Designing a minibinder for a DUF1048 protein from Weissella

The binder covers a largely helical surface of a DUF1048 domain-containing protein from Weissella, where leucine, valine and aromatic side chains lie among aspartates and glutamates. All structures here are models, and whether a mutation strengthens, weakens or preserves binding is computed rather than measured.

The target sequence: MARGIIDRVIGLEEKETWRIMTARVEKLPADYQQDFKVLKKYLFTVGPSDWASQKFIFENLIDLLEELAAEKRLVTDVAGKDVAAFLDDLIASGDSGKSWEHKYRERLNRKIKSGDKK

The starting binder, 92 residues long: ELLRILRGLSGEEAAFFAYAPEGMSPEQKRILARLLRRYFGALRRRRRSSDAERRERMRRALVLLLILLRRNPKEPGFEELLERILRRYLRR

Computed backbone of the complex, before any changes:
């Protein structure tokens, strides 16, 4: 569903940028390509649907995967055991900066009131 | 100097940097301070750049650094990995 939104809403430059970004993943060892596939599914399912947020999130993810591959480290080595929580933080960071304050306030309020670590 | 860097970034990203120290251990804060101090000149140049893409790369680097520091504080060689990530962003 999120993949269809990208194809239908964004222009030719955005589609070309996406192809260039994902082509970087194709140059990684197979384990990291599989990691990207799994992480991408989560991010498209849970994360934002606007191009600017998606571009920011995936640029960071791909940069991270390239560094992990160069160091021969697992995603869990840096993200911890709760990889979904890492991805939630990455999603929260994907706003162009102005709505980050809103997301920060919401996370703070949930953390205090629920006692649940997310 | 660290406080000056944070205040200099406050206009667009103030809430993010106010959030970032929250919930970090003393060790995580020390790692953050070392990295920010070591790269102070490059960060200041990026913040002052008229090139929006360079400013955005700085933002991405800081965001990723903070997320990673919050999620995995203690792996061997972790600070060196973070430094390499930061340098990659700052070379552009």
């Amino acid at each position: 569903m999120a993949r269809g939104i990208i194809d239908r809403v964004i222009g030719l430059e955005e589609k070309e940028t996406w192809r260039i970004m994902t082509a970087r993943v194709e140059k990684l060892p197979a384990d990291y390509q599989q990691d990207f596939k799994v992480l991408k599914k989560y991010l498209f399912t849970v994360g934002p649907s606007d191009w600017a947020s998606q571009k920011f999130i995936f640029e960071n993810l791909i940069d991270l995967l390239e560094e992990l591959a160069a160091e021969k480290r697992l995603v869990t080595d840096v993200a911890g055991k709760d990889v979904a929580a890492f991805l939630d933080d990455l999603i929260a960071s994907g706003d162009s900066g102005k709505s980050w304050e809103h997301k920060y306030r919401e996370r703070l309020n949930r953390k205090i009131k629920s006692g649940d670590k997310k | 100097e660290l406080l000056r860097i944070l205040r200099g970034l406050s206009g667009e990203e103030a809430a993010f940097f106010a959030y970032a120290p929250e919930g970090m251990s003393p060790e995580q804060k020390r790692i953050l301070a070392r990295l920010l101090r070591r790269y102070f000149g490059a960060l200041r140049r990026r913040r002052r750049s008229s090139d929006a893409e360079r400013r955005e790369r700085m933002r991405r680097a800081l965001v990723l650094l903070l997320i990673l520091l919050r999620r995995n504080p203690k792996e061997p060689g972790f600070e060196e990995l973070l430094e390499r990530i930061l340098r990659r962003y700052l070379r552009r």

Each variant is made from the working design, the best so far, and compared with it. Mutations are always in the binder.

1. What is the impact of changing asparagine 72 to aspartate and proline 76 to methionine? Asn72, in a loop, hydrogen-bonds to the backbone of target Asp77 and touches Val78; the Pro76 backbone, in helix 5, hydrogen-bonds to target Arg73. Predicted binding strength decreases, and the starting design stays. The variant cannot be placed reliably on the target, so repulsion between the new aspartate and target Asp77 is only a possibility.

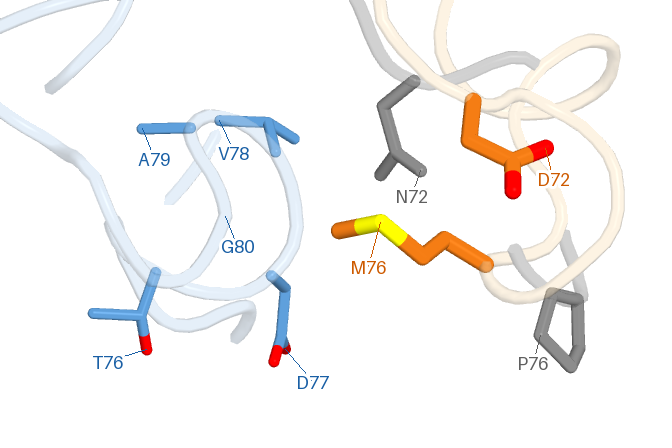
Asparagine 72 to aspartate and proline 76 to methionine near target Asp77 and Val78, with old side chains gray, new ones orange and target residues blue. Throughout, dashed lines are the polar contacts of just the one model drawn; the text goes by what most predictions agree on, which may be fewer bonds.

2. What is the verdict on arginine 59 to phenylalanine with leucine 81 to arginine? Arg59, in helix 4, lies against target Phe56 and Ser96 and hydrogen-bonds to the Ser93 backbone; Leu81, in helix 5, meets target Val78. Unfavorable: modelled binding is weaker, and the pair is dropped. No dependable arrangement emerges, but a charge beside the nonpolar valine may be costly.

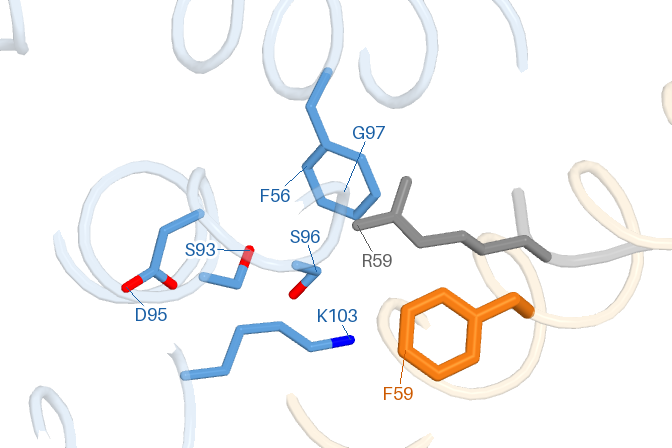
Arginine 59 to phenylalanine, with target Phe56, Ser93 and Ser96.

3. What happens if arginine 71 goes to tryptophan and phenylalanine 78 to glutamine? Arg71, in helix 4, contacts target Ala79, Ala85 and Phe86 and forms a salt bridge with Asp89; Phe78, in helix 5, rests on target Val78. Binding is predicted to decrease, so neither is kept. The new contacts are uncertain, though losing both a charge pair and a hydrophobic contact could account for the decline.

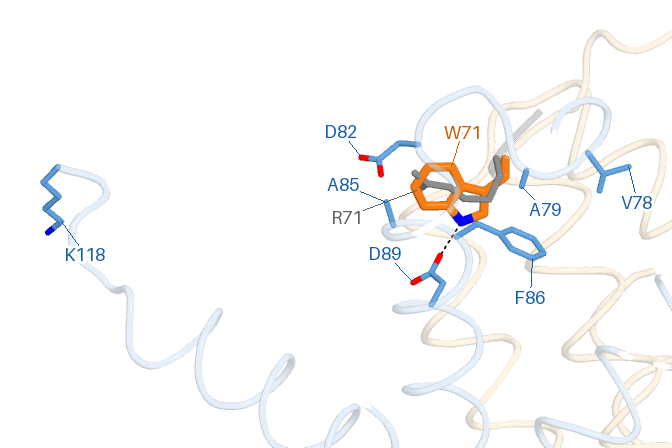
Arginine 71 to tryptophan, with target Ala79, Ala85, Phe86 and Asp89.

4. What affinity change is expected from arginine 71 to asparagine with leucine 81 to phenylalanine? Arg71 pairs with target Asp89, and Leu81 touches target Val78. An increase is expected, and this becomes the working design. Asn71 hydrogen-bonds to target Asp89, stays against Phe86 and makes a backbone-to-backbone hydrogen bond with Gly80. Phe81 reaches target Glu67, Leu68, Glu71, Arg73 and Val78. The ring probably fills this patch better than leucine, although either mutation could supply the gain.

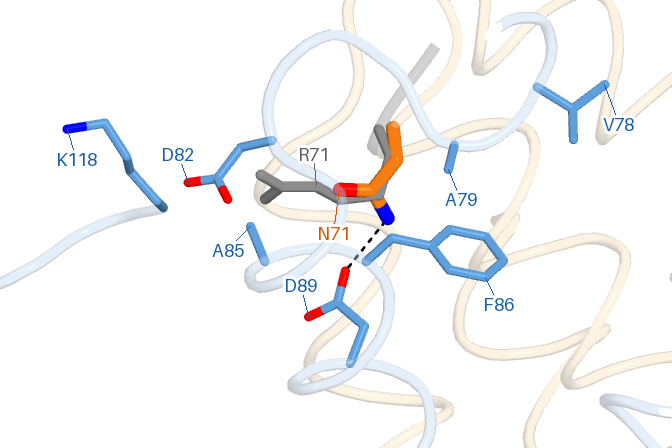
Arginine 71 to asparagine, with target Ala79, Ala85, Phe86 and Asp89.

5. Is arginine 70 to tyrosine with isoleucine 85 to lysine deleterious? Arg70, in helix 4, forms a salt bridge with target Asp89, and Ile85, in helix 5, leans on target Glu67. Yes, predicted binding falls sharply, and the variant is set aside without a reliable bound structure. Tyrosine cannot keep the salt bridge, and lysine may fit less snugly than isoleucine, despite the acidic neighbor.

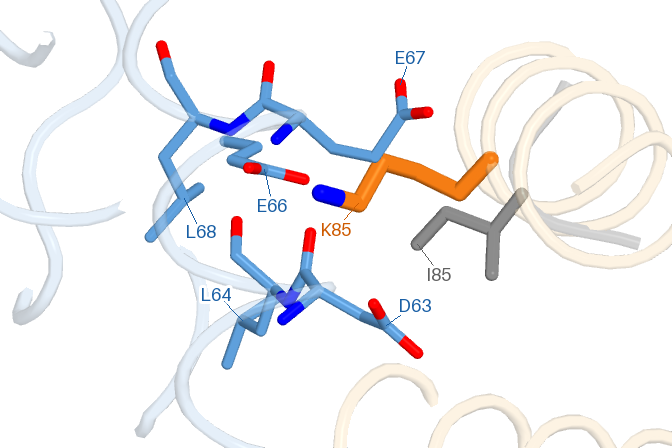
Isoleucine 85 to lysine, overlaid on the earlier pose, with target Asp63, Leu64 and Glu67.

6. Does glutamate 22 to arginine with phenylalanine 81 to arginine make a stronger or weaker binder? Glu22, in helix 2, forms a salt bridge with target Arg107, while Phe81 covers the patch around target Leu68 and Val78. Much weaker, by prediction, so the working design stands. The binder's placement is unresolved, but both new arginines could face repulsion, from target Arg107 and Arg73 respectively, and the ring's packing is sacrificed.

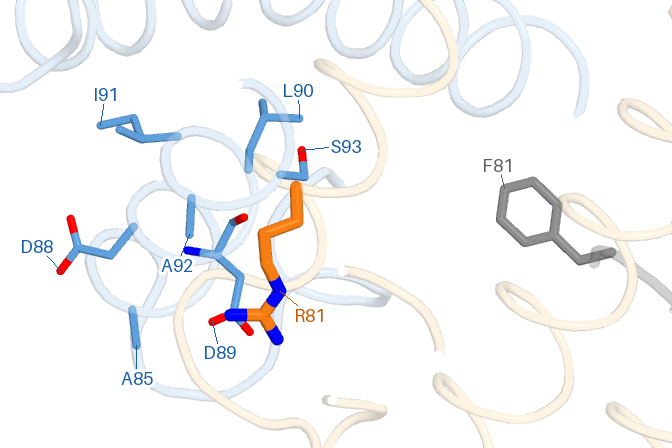
Phenylalanine 81 to arginine, overlaid on the earlier pose, with target Ala85, Asp88, Asp89 and Ala92.

7. How do arginine 59 to phenylalanine and tyrosine 89 to isoleucine affect binding? Arg59 touches target Phe56 and hydrogen-bonds to the Ser93 backbone; Tyr89, in helix 5, hydrogen-bonds to target Asp63. Computed binding strength increases, and both are carried forward. The binder shifts, setting Phe59 against target Phe56, Ser96 and Trp100, while Ile89 touches target Asp63 without a hydrogen bond. Aromatic packing plausibly helps. The decline in variant 2 may therefore reflect Arg81, though the background also differs.

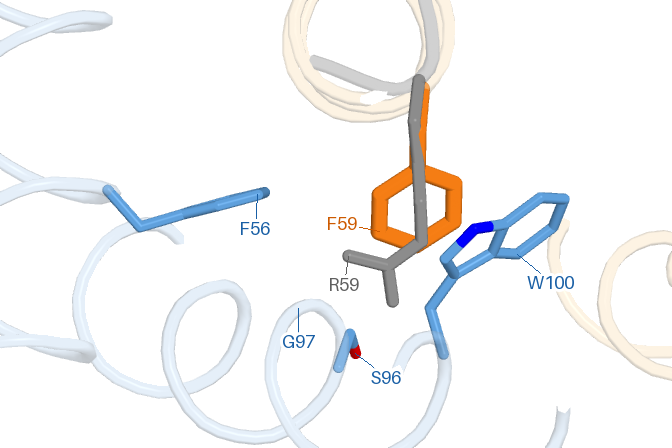
Arginine 59 to phenylalanine, the old binder overlaid on the new pose, with target Phe56, Ser96 and Trp100.

8. What is the verdict on alanine 18 to glutamate with valine 63 to serine? Ala18, in helix 2, has no lasting target contact, and Val63, in helix 4, touches target Phe56. Favorable: predicted binding is stronger, and both join the working design. Glu18 forms a salt bridge with target Arg107, a possible source of the gain. Ser63 stays against target Phe56, while binder Phe59 loses touch with that ring.

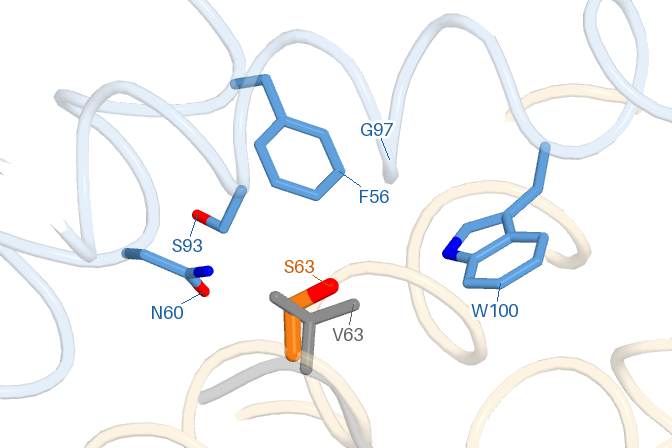
Valine 63 to serine, with target Phe56, Asn60 and Ser93.

9. Suppose arginine 60 changes to lysine and arginine 84 to alanine: what happens? Arg60, in helix 4, forms salt bridges with target Glu59 and Asp63 and hydrogen-bonds to Asn60; Arg84, in helix 5, pairs with target Glu67 and Glu71. Modelled binding drops steeply, so both arginines stay. Lys60 keeps the bridge to target Glu59 but not Asp63, and sits near the like-charged Lys55. Ala84 merely touches target Glu67. The lost charge pairs likely explain the drop.

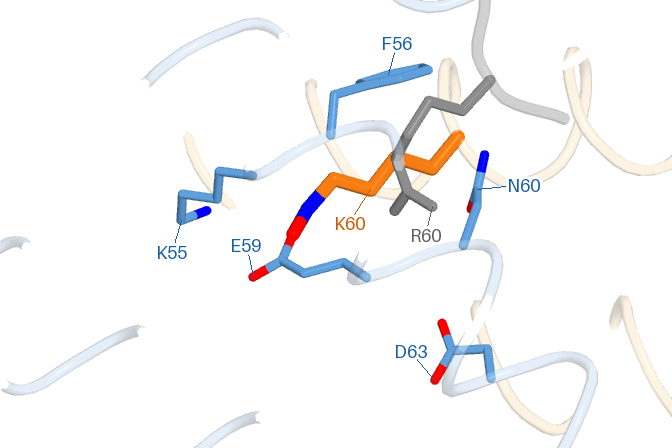
Arginine 60 to lysine, with target Lys55, Glu59, Asn60 and Asp63.

10. How is affinity expected to change with serine 25 to proline and phenylalanine 81 to arginine? Ser25, in a loop, makes no consistent contact; Phe81 lies among target Leu64, Glu67, Leu68, Glu71, Arg73 and Val78. A large decrease is predicted, and the pair is discarded. The binder shifts, and Arg81 retains packing only with target Val78, close to the positive Arg73. As in variants 2 and 6, arginine seems ill suited here.

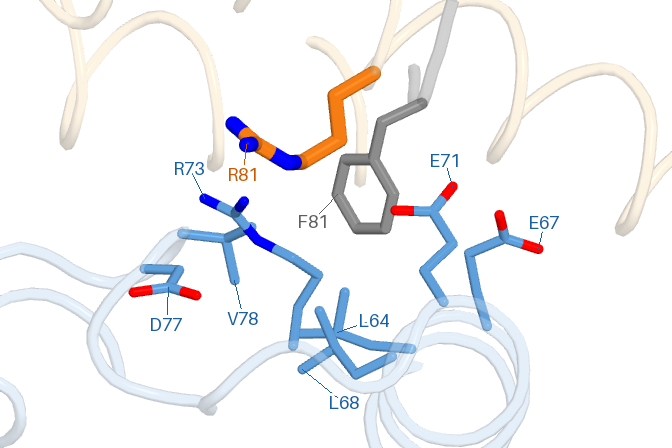
Phenylalanine 81 to arginine, with target Leu64, Leu68, Arg73 and Val78.

11. Is it deleterious to combine phenylalanine 59 to lysine, leucine 64 to glutamate, isoleucine 67 to glutamate and phenylalanine 81 to valine? In helix 4, Phe59 touches target Trp100 and Glu101; Leu64 touches target Asn60; and Ile67 touches target Phe86, Asp89 and Leu90. Phe81 occupies its usual patch. Yes, severely so in the prediction, and none is kept. No trustworthy complex results. Charging hydrophobic positions while shrinking the ring probably disrupts the nonpolar interface, but the effects cannot be separated.

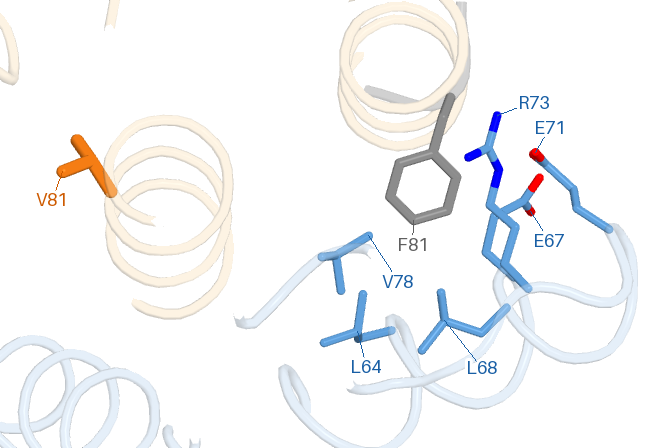
Phenylalanine 81 to valine, overlaid on the earlier pose, with target Leu64, Leu68 and Val78.

12. Is the binder stronger or weaker with methionine 58 to alanine and leucine 68 to valine? Both sit in helix 4, where Met58 has no regular target partner and Leu68 meets target Leu64, Val78 and Phe86. Weaker, as modelled, so the working design is unchanged. The binder moves, and Val68 reaches only target Val78, suggesting that valine is too short to span this hydrophobic surface.

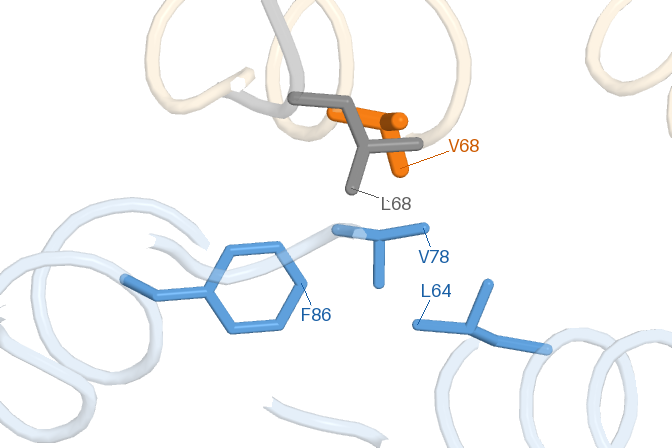
Leucine 68 to valine, with target Leu64, Val78 and Phe86.

13. What is the impact of phenylalanine 59 to alanine with arginine 88 to tyrosine? Phe59 rests on target Trp100 and Glu101; Arg88, in helix 5, touches target Asp63 and forms salt bridges with Glu66 and Glu67. Predicted binding strength decreases greatly, and neither is adopted. Ala59 only grazes target Phe56. Tyr88 touches target Asp63 and hydrogen-bonds to Glu66, apparently poor compensation for the lost aromatic contact and salt bridges.

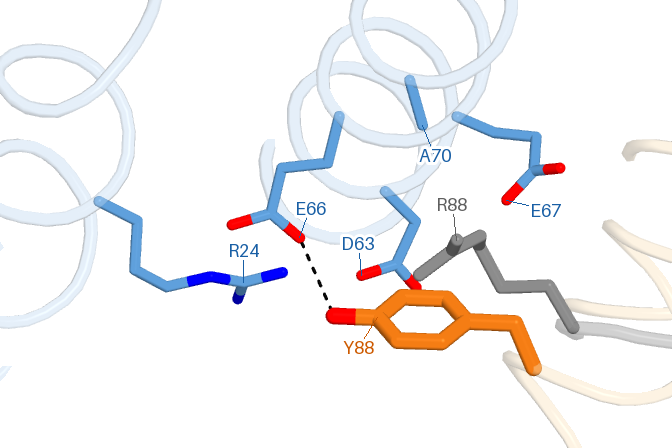
Arginine 88 to tyrosine, with target Asp63, Glu66 and Glu67.

14. What is the verdict on arginine 4 to alanine, glutamate 13 to glutamine, alanine 15 to arginine and asparagine 72 to glycine? Arg4 is in helix 1, Ala15 in helix 2 and the others in loops, none now in stable contact with the target. Favorable: computed binding is stronger, and all are kept. Arg15 lies against target Trp100; Gln13 brushes target Asp95 and Ser96; Gly72 skims target Val78; Ala4 remains unengaged. Binder Phe16 also gains target Ala92 and Ser93, so closer engagement of helix 2 may contribute.

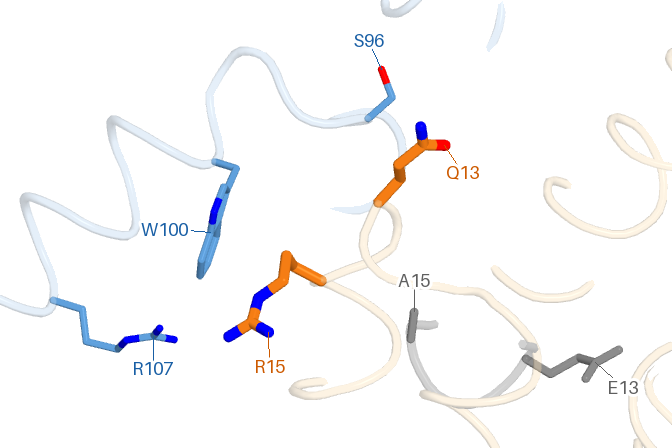
Alanine 15 to arginine and glutamate 13 to glutamine, the old binder overlaid on the new pose, with target Ser96, Trp100 and Arg107.

15. What happens on changing tyrosine 39 to asparagine and arginine 92 to glutamine? Neither Tyr39, in helix 3, nor Arg92, at the chain's end, consistently touches the target. Binding is predicted to decrease, and the variant is dropped. Gln92 hydrogen-bonds to target Asp63, but binder Phe16 loses target Ala92 and Ser93. Asn39 has no steady partner on the target, so any effect it has is presumably indirect, perhaps through the binder's fold.

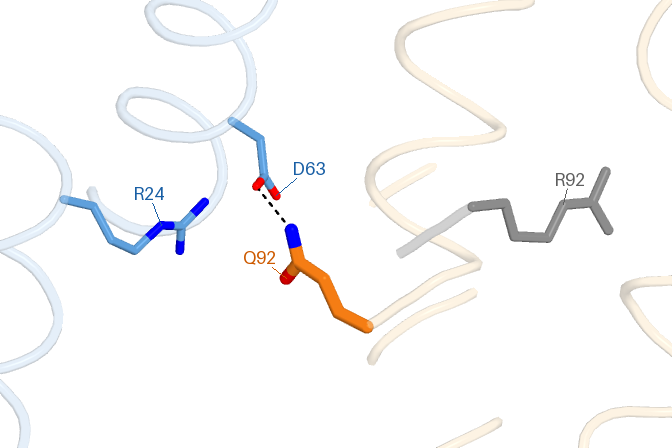
Arginine 92 to glutamine, the old binder overlaid on the new pose, with target Arg24 and Asp63.

16. What affinity change is expected from arginine 46 to histidine with arginine 92 to glutamine? Arg46, in helix 3, lacks a lasting target contact, as does Arg92. An increase is predicted, and both are retained. Neither new residue engages the target steadily. Elsewhere, binder Glu56 gains target Phe56 and binder Ile85 trades target Asp63 for Leu64, while binder Arg15 leaves target Trp100. These contacts do not clearly explain the gain.

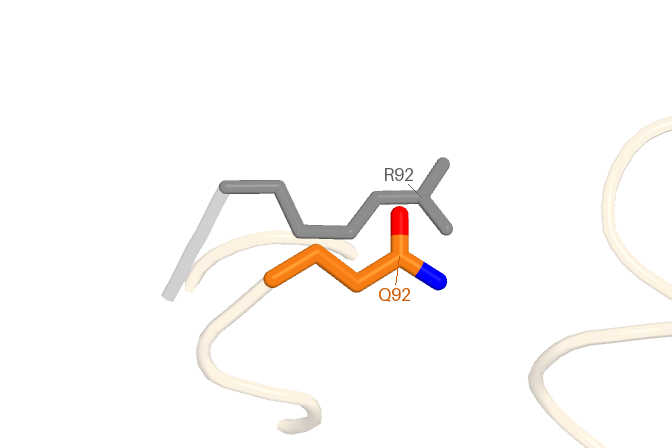
Arginine 92 to glutamine, with no target residue near enough to be drawn.

Variant 16 is the best design overall, predicted to bind far better than the start, with a confidently modelled interface. It combines the mutations of variants 4, 7, 8, 14 and 16.

Its sequence: ELLAILRGLSGEQARFFEYAPEGMSPEQKRILARLLRRYFGALRRHRRSSDAERRERMFRALSLLLILLRNGPKEPGFEEFLERILRRILRQ

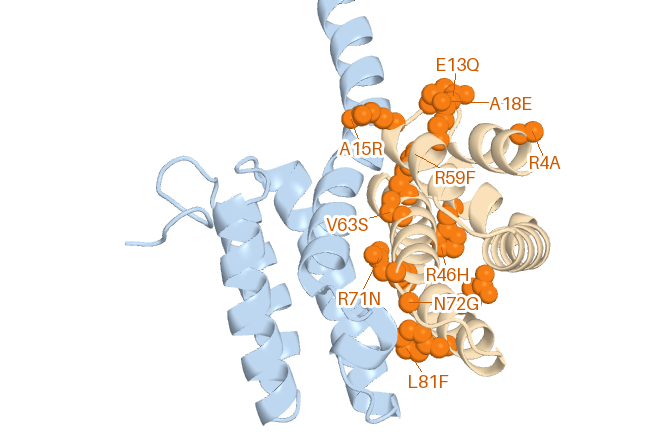
The whole final complex, with the target pale blue, the binder pale orange and side chains that differ from the start as orange spheres.

The predictions favor a hydrophobic center carried by binder helices 4 and 5. That means an aromatic ring at 81 against target Leu64, Leu68 and Val78, leucine at 68 beside it, isoleucine at 67 against target Phe86 and Leu90, and phenylalanine at 59 against target Phe56 and Trp100. From helix 2, binder Phe16 adds contact with target Ala92 and Ser93.

Around this center, they favor partners for the target's acids: arginine at 60 for target Asp63, at 70 for Asp89, at 84 for Glu67 and Glu71, and at 88 for Glu66 and Glu67, plus a hydrogen-bonding asparagine at 71 for Asp89. They disfavor removing those arginines, putting arginine at 81, adding charge at 64, 67 or 85, and shrinking the side chains at 59, 68 or 81. Since every variant combines mutations, each of these single-position preferences is an inference.